Q: The target is the thiamine biosynthesis protein ThiS from Polyangiaceae, or possibly one domain of it. The binder is a nanobody, and numbering runs sequentially along each chain.

Target: MVVIELYGVARLRAGHDHVEVEASSLGEAIQALGARCPALSPHVVEGPRLSPSYLVAVNGRHLTADPDTPLAEGDVVVLLSADAGG

Starting design: QVQLVESGGGLVQAGGSLKVSCAASGRSLSNYAVAWFRQAPGKEREFVSGIDRDGDPDYADSVKGRFTISRDNTKNTVSLQMDSLKPEDTAVYYCAAFLIVLPDGRPKLEYYYWGQGTQVTVSS

Structure prediction before any mutation:
């Protein structure tokens, strides 16, 4: 399982602080997140891709928005947002 | 407590180069992940490039091979070198800093900060 940590608008729309999904890549994780939390489409996720306004930090370190990024069992994905209103 | 100021924006012809910089005051950026976003008129702010605290970069597909992000912790800055610029790169460029902490070994976003932006205009 991979854990996705949600903040801000994504947390509010999903109704959860985090979601656990089965995935071996970021694209798989994002697709599973959207399936679990339909309210995140299309503003946060669309299929295997994040909205251009989002990226993730994998295990608090690796920044990426690339859906081909590999994920391993027990990885934590922190969802970061550009939606700070400006 | 962190203040971010972008600089280096301007007008450049297509095919040209420009370097934008994000300088921080108040606290060191050494523990922060830093990302550049951009916003064109009538569009939402979009991710451009990011660099984690260990210096590992990432890029949006639209800028890969043309943009290079770097950090200099001694100057407390993060910079984005933009080569082969296109009119589509015209936007206000914002830097953002994210403090991700590991309470009990599990990463969480603790703080984030935004700069005021710097305008980049690419003429055809």
């Amino acid at each position: 399982m991979v854990v996705i940590e949600l903040y801000g608008v994504a947390r509010l729309r999903a109704g959860h602080d985090h979601v656990e999904v089965e995935a071996s890549s970021l694209g798989e994780a994002i697709q599973a997140l959207g399936a679990r939390c339909p309210a995140l489409s299309p503003h946060v996720v669309e299929g295997p891709r994040l909205s251009p306004s989002y990226l993730v930090a994998v295990n608090g370190r690796h920044l990426t928005a690339d859906p081909d990024t590999p994920l391993a069992e027990g990885d934590v994905v922190v969802l970061l947002s550009a939606d700070a209103g400006g | 407590q962190v203040q971010l100021v972008e600089s280096g924006g301007g007008l450049v012809q297509a095919g040209g180069s420009l370097k934008v910089s994000c300088a921080a005051s108040g606290r060191s950026l050494s523990n922060y992940a830093v990302a550049w976003f951009r916003q064109a008129p009538g569009k939402e702010r979009e991710f451009v490039s990011g660099i984690d605290r260990d210096g590992d970069p990432d890029y949006a597909d639209s800028v890969k091979g043309r943009f290079t992000i770097s950090r200099d912790n001694t100057k407390n800055t993060v910079s984005l070198q933009m080569d082969s610029l296109k009119p589509e790169d015209t936007a206000v460029y914002y830097c953002a800093a994210f403090l991700i902490v590991l309470p009990d070994g599990r990463p969480k976003l603790e703080y984030y900060y935004w700069g005021q932006g710097t305008q980049v205009t690419v003429s055809s």

What is the site like?

A: It spans target strands carrying Leu55, Leu63, Val78 and Leu80, with charged Glu5 and Arg61 and neighboring loops. The nanobody meets it with its CDR loops and framework. All structures and outcomes here, whether gains, losses or ties, are computational predictions rather than measurements.

Q: The first step is R53Q/F98V. The binder's Arg53, in CDR2, lies against the target's like-charged Arg61, and Phe98, in CDR3, rests on target Leu80. What happens?

A: The pair scores below the starting design, with no reliable binding mode to inspect. Losing aromatic cover on Leu80 may outweigh any relief of repulsion, but neither mutation is isolated.

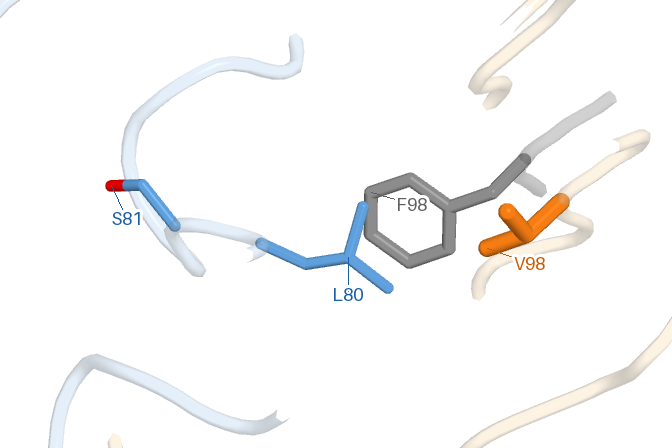
F98V near Leu80 and Ser81, with the old side chain gray, the new one orange and target residues blue. Here and below, any dashes link polar atoms that lie close in one sampled model; only those that persist from model to model count as bonds in the text.

Q: What about V34R/D54S/F98H? Val34 in CDR1 grazes target Leu63, Asp54 in CDR2 forms a salt bridge with target Arg61, and Phe98 covers Leu80.

A: This is predicted to diminish binding sharply, and the nanobody's placement is uncertain. Exchanging hydrophobic residues for charged or polar ones could be responsible.

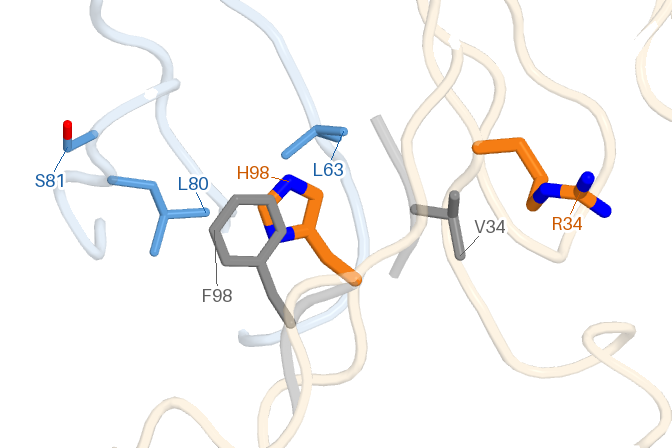
F98H and V34R with target Leu63, Leu80 and Ser81.

Q: And K108N, where CDR3's Lys108 makes a salt bridge to target Glu5?

A: It scores far below the starting design. No dependable structure emerges, but uncharged asparagine cannot form that bridge, a plausible cause.

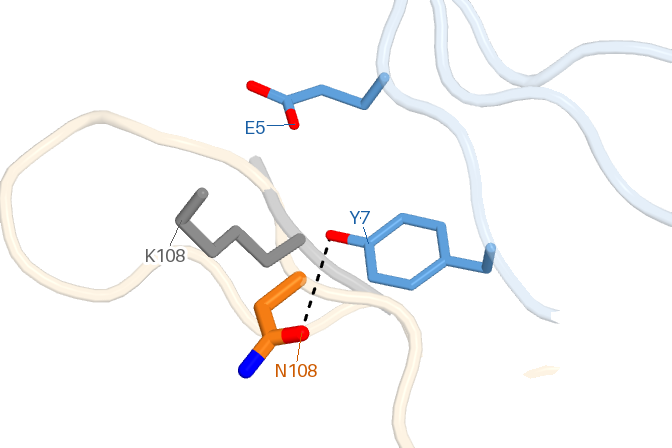
K108N with target Glu5 and Tyr7.

Q: In G50M/R53K/F98L, CDR2's Gly50 is just within reach of target Leu63, while Arg53 and Phe98 meet Arg61 and Leu80. How does it fare?

A: The combination is predicted to be strongly deleterious, leaving the geometry unresolved. Methionine may not fit where glycine sits, though the other mutations could contribute.

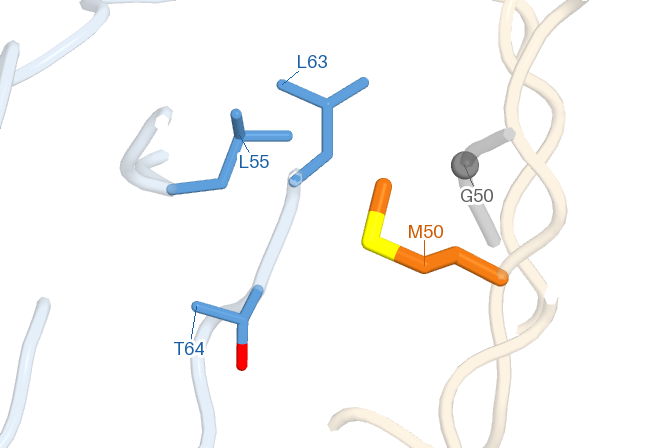
G50M with target Leu55, Leu63 and Thr64.

Q: Next is D52R/I100H/P107S. Asp52 in CDR2 touches target Arg61. In CDR3, Ile100 touches target Gly60, and Pro107 lies across Asn59, Gly60, Val76 and Val78.

A: Predicted binding falls steeply, with no trustworthy pose. Possibly the new arginine repels Arg61, or the polar replacements suit the valine patch poorly.

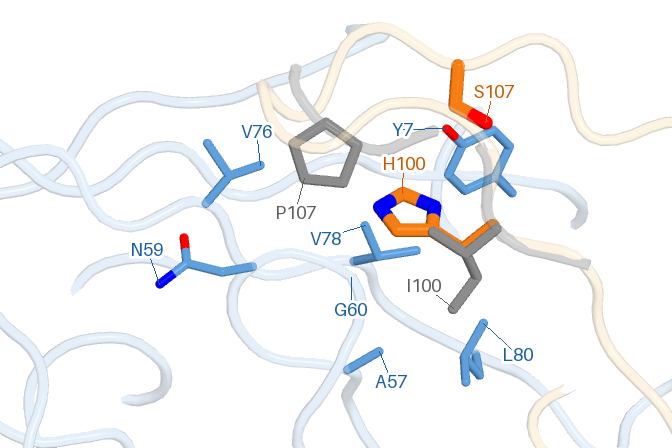
P107S and I100H, overlaid on the earlier design's pose, with target Asn59, Gly60, Val76 and Val78.

Q: What of D52T/D54E/I100L? Both aspartates contact Arg61, and Ile100 meets Gly60.

A: Although chemically mild, the set scores far below the starting design. Its placement is unsettled, so contacts offer no explanation.

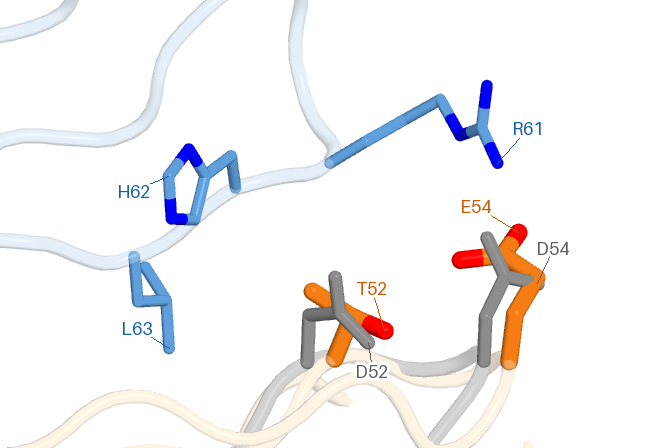
D52T and D54E with target Arg61, His62 and Leu63.

Q: And D54E alone, at the aspartate bridged to Arg61?

A: It is predicted to be neutral. Glu54 touches Arg61 without the salt bridge, and binder Arg53's charge no longer sits near Arg61, so the effects may cancel. The previous loss probably involves D52T or I100L.

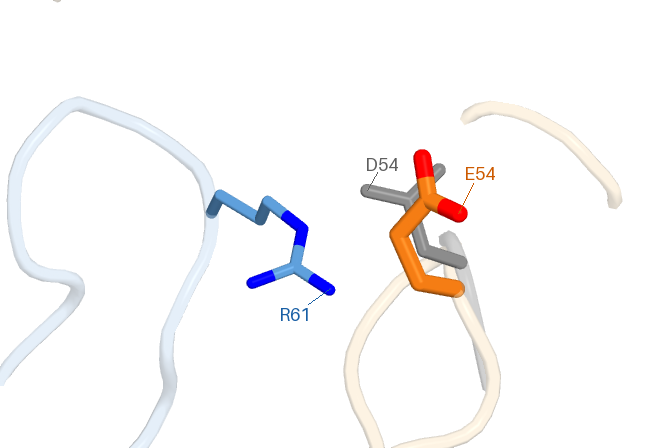
D54E with target Arg61.

Q: Consider I51W/L109V. Ile51 in CDR2 brushes Leu63. Leu109 in CDR3 nestles against target Tyr7 and Leu80, with a backbone hydrogen bond to Tyr7.

A: These score below the starting design and yield no firm pose. Tryptophan may be too bulky, or valine too short to fill leucine's place.

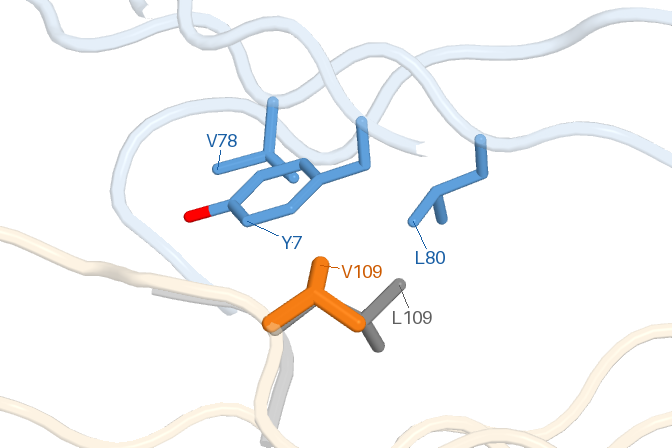
L109V with target Tyr7, Val78 and Leu80.

Q: What does D52Y do, given Asp52's contact with Arg61?

A: It is predicted to diminish binding. The arrangement is uncertain, but a small acid plausibly suits Arg61 better than a large ring does. The starting design remains the working design.

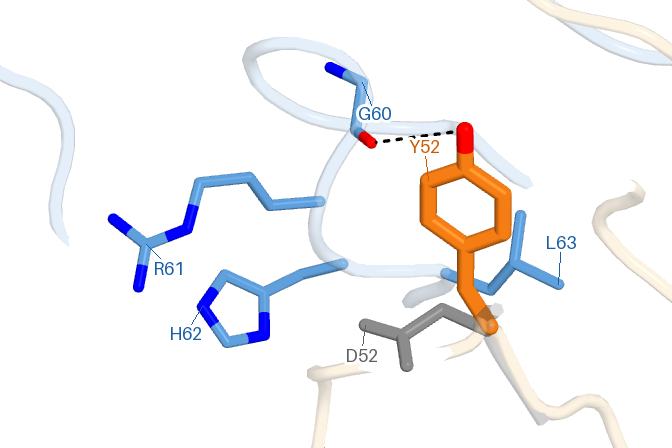
D52Y with target Gly60, Arg61, His62 and Leu63.

Q: How about Y112D? Tyr112 in CDR3 only skims target Ala84.

A: This is predicted to be beneficial and becomes the working design. Asp112 has no lasting target contact, while framework Glu44 gains a hydrogen bond to target Ser53. The benefit may be indirect, perhaps through the loop's conformation.

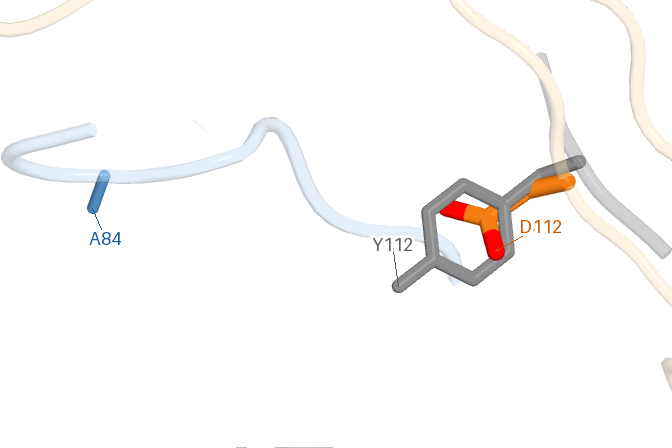
Y112D with target Ala84.

Q: Then comes D52S/D54Y/I100V. Asp52 touches Arg61, Asp54 bridges to it, and Ile100 now reaches both Gly60 and Leu80.

A: It scores below the working design. Ser52 and Val100 make only faint contacts, and binder Tyr54 leans on Arg61 without pairing charges. Binder Arg106 gains target Val76, but Pro107 loses Val78 and Glu44's hydrogen bond disappears. Looser packing and lost acidity are likely contributors.

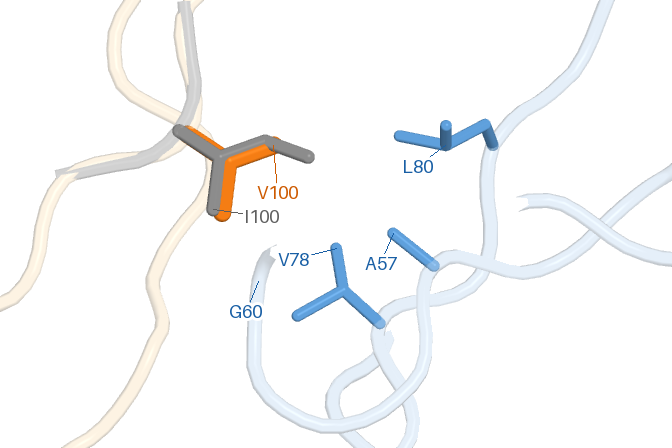
I100V with target Ala57, Gly60, Val78 and Leu80.

Q: What about D58Q/P107W? Asp58 in CDR2 sits against target Leu63 and Thr64, and Pro107 covers Asn59, Gly60, Val76 and Val78.

A: The pair is predicted to boost binding and is carried forward. Gln58 hydrogen-bonds to Leu63's backbone, and Trp107 to Asn59's, though it leaves Val78. Arg106 settles against target Val3 and Glu5, restoring a Glu5 salt bridge seen at the start, while Glu44's bond to Ser53 goes. The added polar contacts may explain the gain, which belongs to the pair.

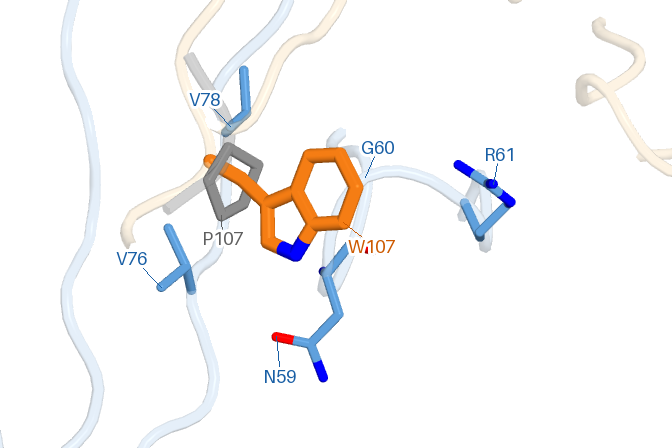
P107W with target Asn59, Gly60, Val76 and Val78.

Q: And A33S, where CDR1's Ala33 touches Leu63?

A: The predicted effect is neutral, so it is not kept. Ser33 holds the same contact, suggesting that either small side chain fits.

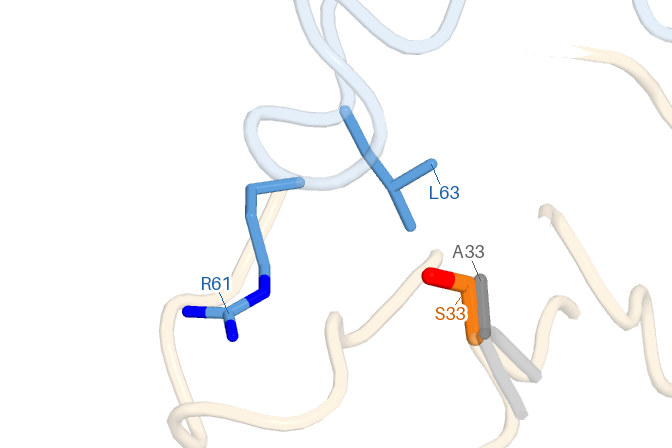
A33S with target Arg61 and Leu63.

Q: Now take A33S/Q58A/Y111S. Ala33 touches Leu63, Gln58 bonds to its backbone and touches Thr64, and Tyr111 in CDR3 has no consistent target contact.

A: This scores above the working design and replaces it. Ser33 and Ala58 both touch Leu63, and Ser111 stays clear of the target. Gln58's hydrogen bond is gone, so it appears dispensable. Since A33S alone is neutral, Q58A or Y111S probably matters more, but the contacts do not explain the gain.

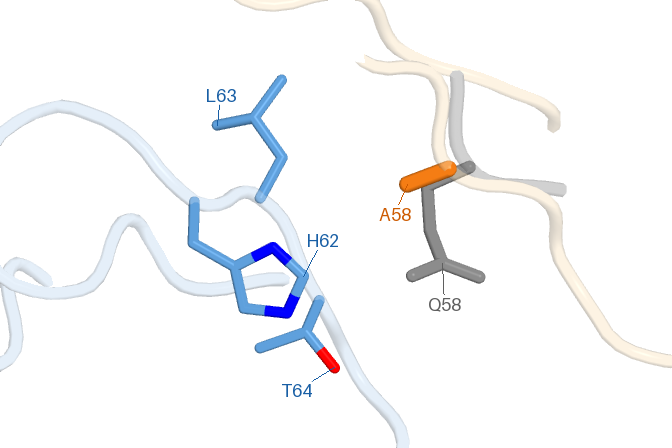
Q58A with target His62, Leu63 and Thr64.

Q: What happens with G50N, at the glycine that grazes Leu63?

A: It is predicted to be strongly deleterious. Asn50 presses on Leu63 and the pose shifts. Ile100 gains Gly60, but Asp52 and Ala58 lose Leu63, and Arg53 loses its packing against Arg61. There seems to be no room for a side chain, consistent with the earlier G50M variant.

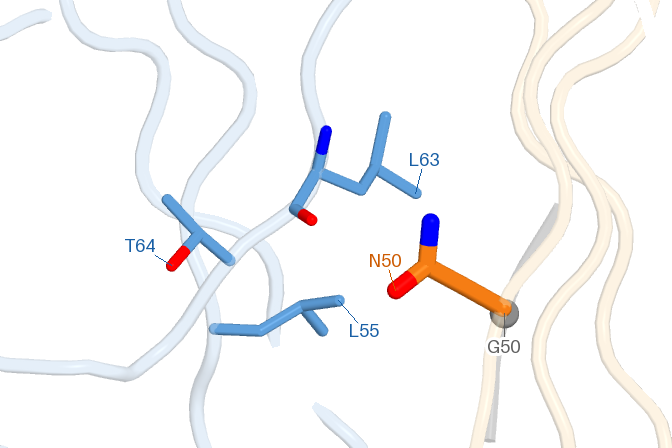
G50N with target Leu55, Leu63 and Thr64.

Q: And S33A, reverting the serine that touches Leu63?

A: It scores level with the working design, which keeps serine. Alanine makes the same contact, so the hydroxyl apparently adds little.

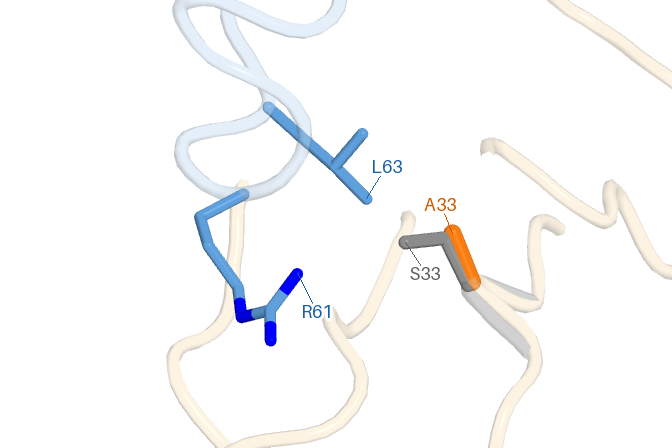
S33A with target Arg61 and Leu63.

Q: How does L109Y fare? Leu109 lies against Tyr7 and Leu80 and hydrogen-bonds to Tyr7 through its backbone.

A: It scores far below the working design. Tyr109 keeps those contacts, and only Asp52's contact with Leu63 disappears, which hardly explains so large a drop. Together with the L109V variant, it suggests a space fitted to leucine.

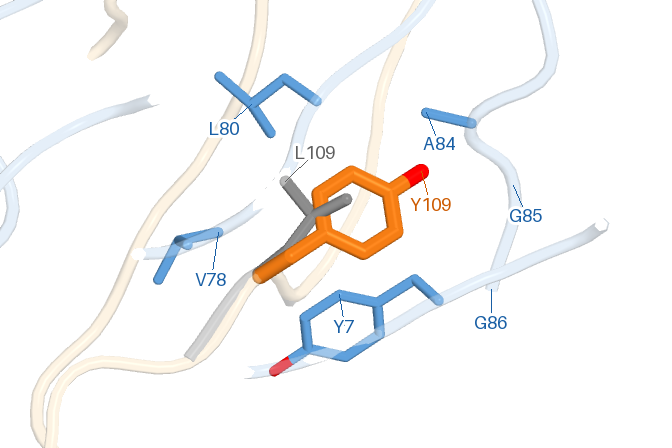
L109Y with target Tyr7, Val78, Leu80 and Ala84.

Q: What of R53S/A58V/I100E? Arg53 lies against Arg61, Ala58 against Leu63, and Ile100 against Leu80.

A: These are predicted to diminish binding greatly. Val58 adds Thr64, binder Leu99 gains Gly60 and Trp107 gains Val78, but binder Ser53 scarcely reaches Arg61 and Glu100 disengages. Asp52 loses Arg61, and Arg106 loses Val76 and its Glu5 bridge. A charge beside hydrophobic Leu80 is a plausible cause, though not isolated.

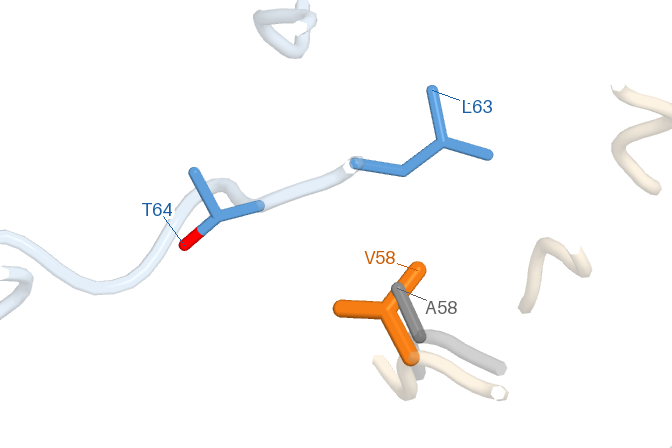
A58V with target Leu63 and Thr64.

Q: And D104G/E110V/S111A, at CDR3 residues with no persistent target contact?

A: The set is predicted to be neutral and is not adopted. The replacements also stay off the target, which probably explains the tolerance.

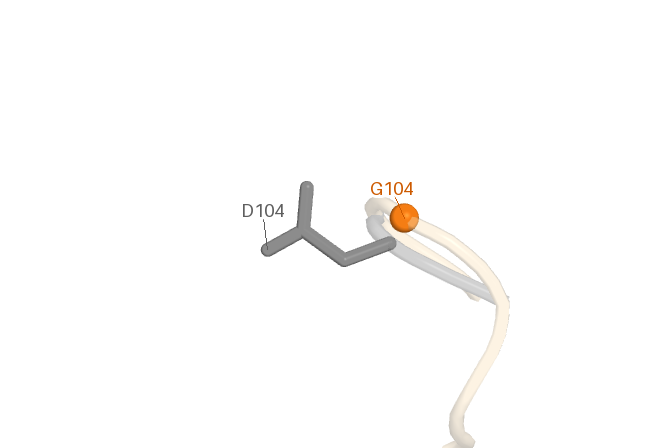
D104G, with no target residue close enough to be drawn.

Q: Which design is best overall?

A: It is the one carrying A33S/D58A/P107W/Y111S/Y112D, which scores far above the start and has a confidently predicted interface.

Final design: QVQLVESGGGLVQAGGSLKVSCAASGRSLSNYSVAWFRQAPGKEREFVSGIDRDGDPAYADSVKGRFTISRDNTKNTVSLQMDSLKPEDTAVYYCAAFLIVLPDGRWKLESDYWGQGTQVTVSS

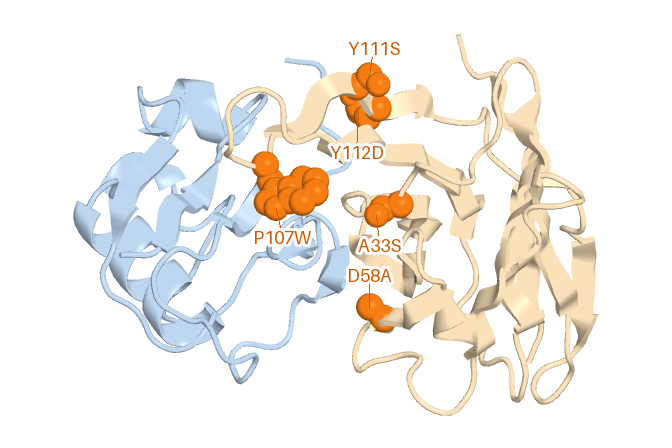
The final complex, with the target pale blue, the binder pale orange and side chains that differ from the start as orange spheres.

Q: What does this target want from a binder?

A: The predictions favor hydrophobic cover for target Leu80 from the binder's Phe98, Ile100 and Leu109, with leucine preferred beside Tyr7. Trp107 suits the Asn59 and Val76 patch, although it arrives with another mutation. Positive residues at binder positions 106 and 108 suit target Glu5, while Asp52 and an acid at 54 suit Arg61. Around target Leu63, small residues are favored: glycine at 50, alanine or serine at 33, and alanine at 58.

The framework, never varied, supplies Phe37 and Phe47 against target Leu55, Trp114 against Ala82, and backbone hydrogen bonds from Arg45 and Phe47 to target Ser53 and Pro52. Binder positions 111 and 112 do well with small, polar replacements for tyrosine.

The predictions argue against bulk at 50, tyrosine at 52 or 109, and removing Lys108's charge. Every variant replacing Arg53, Phe98 or Ile100 also scores lower, though always in combination, so those warnings are less certain.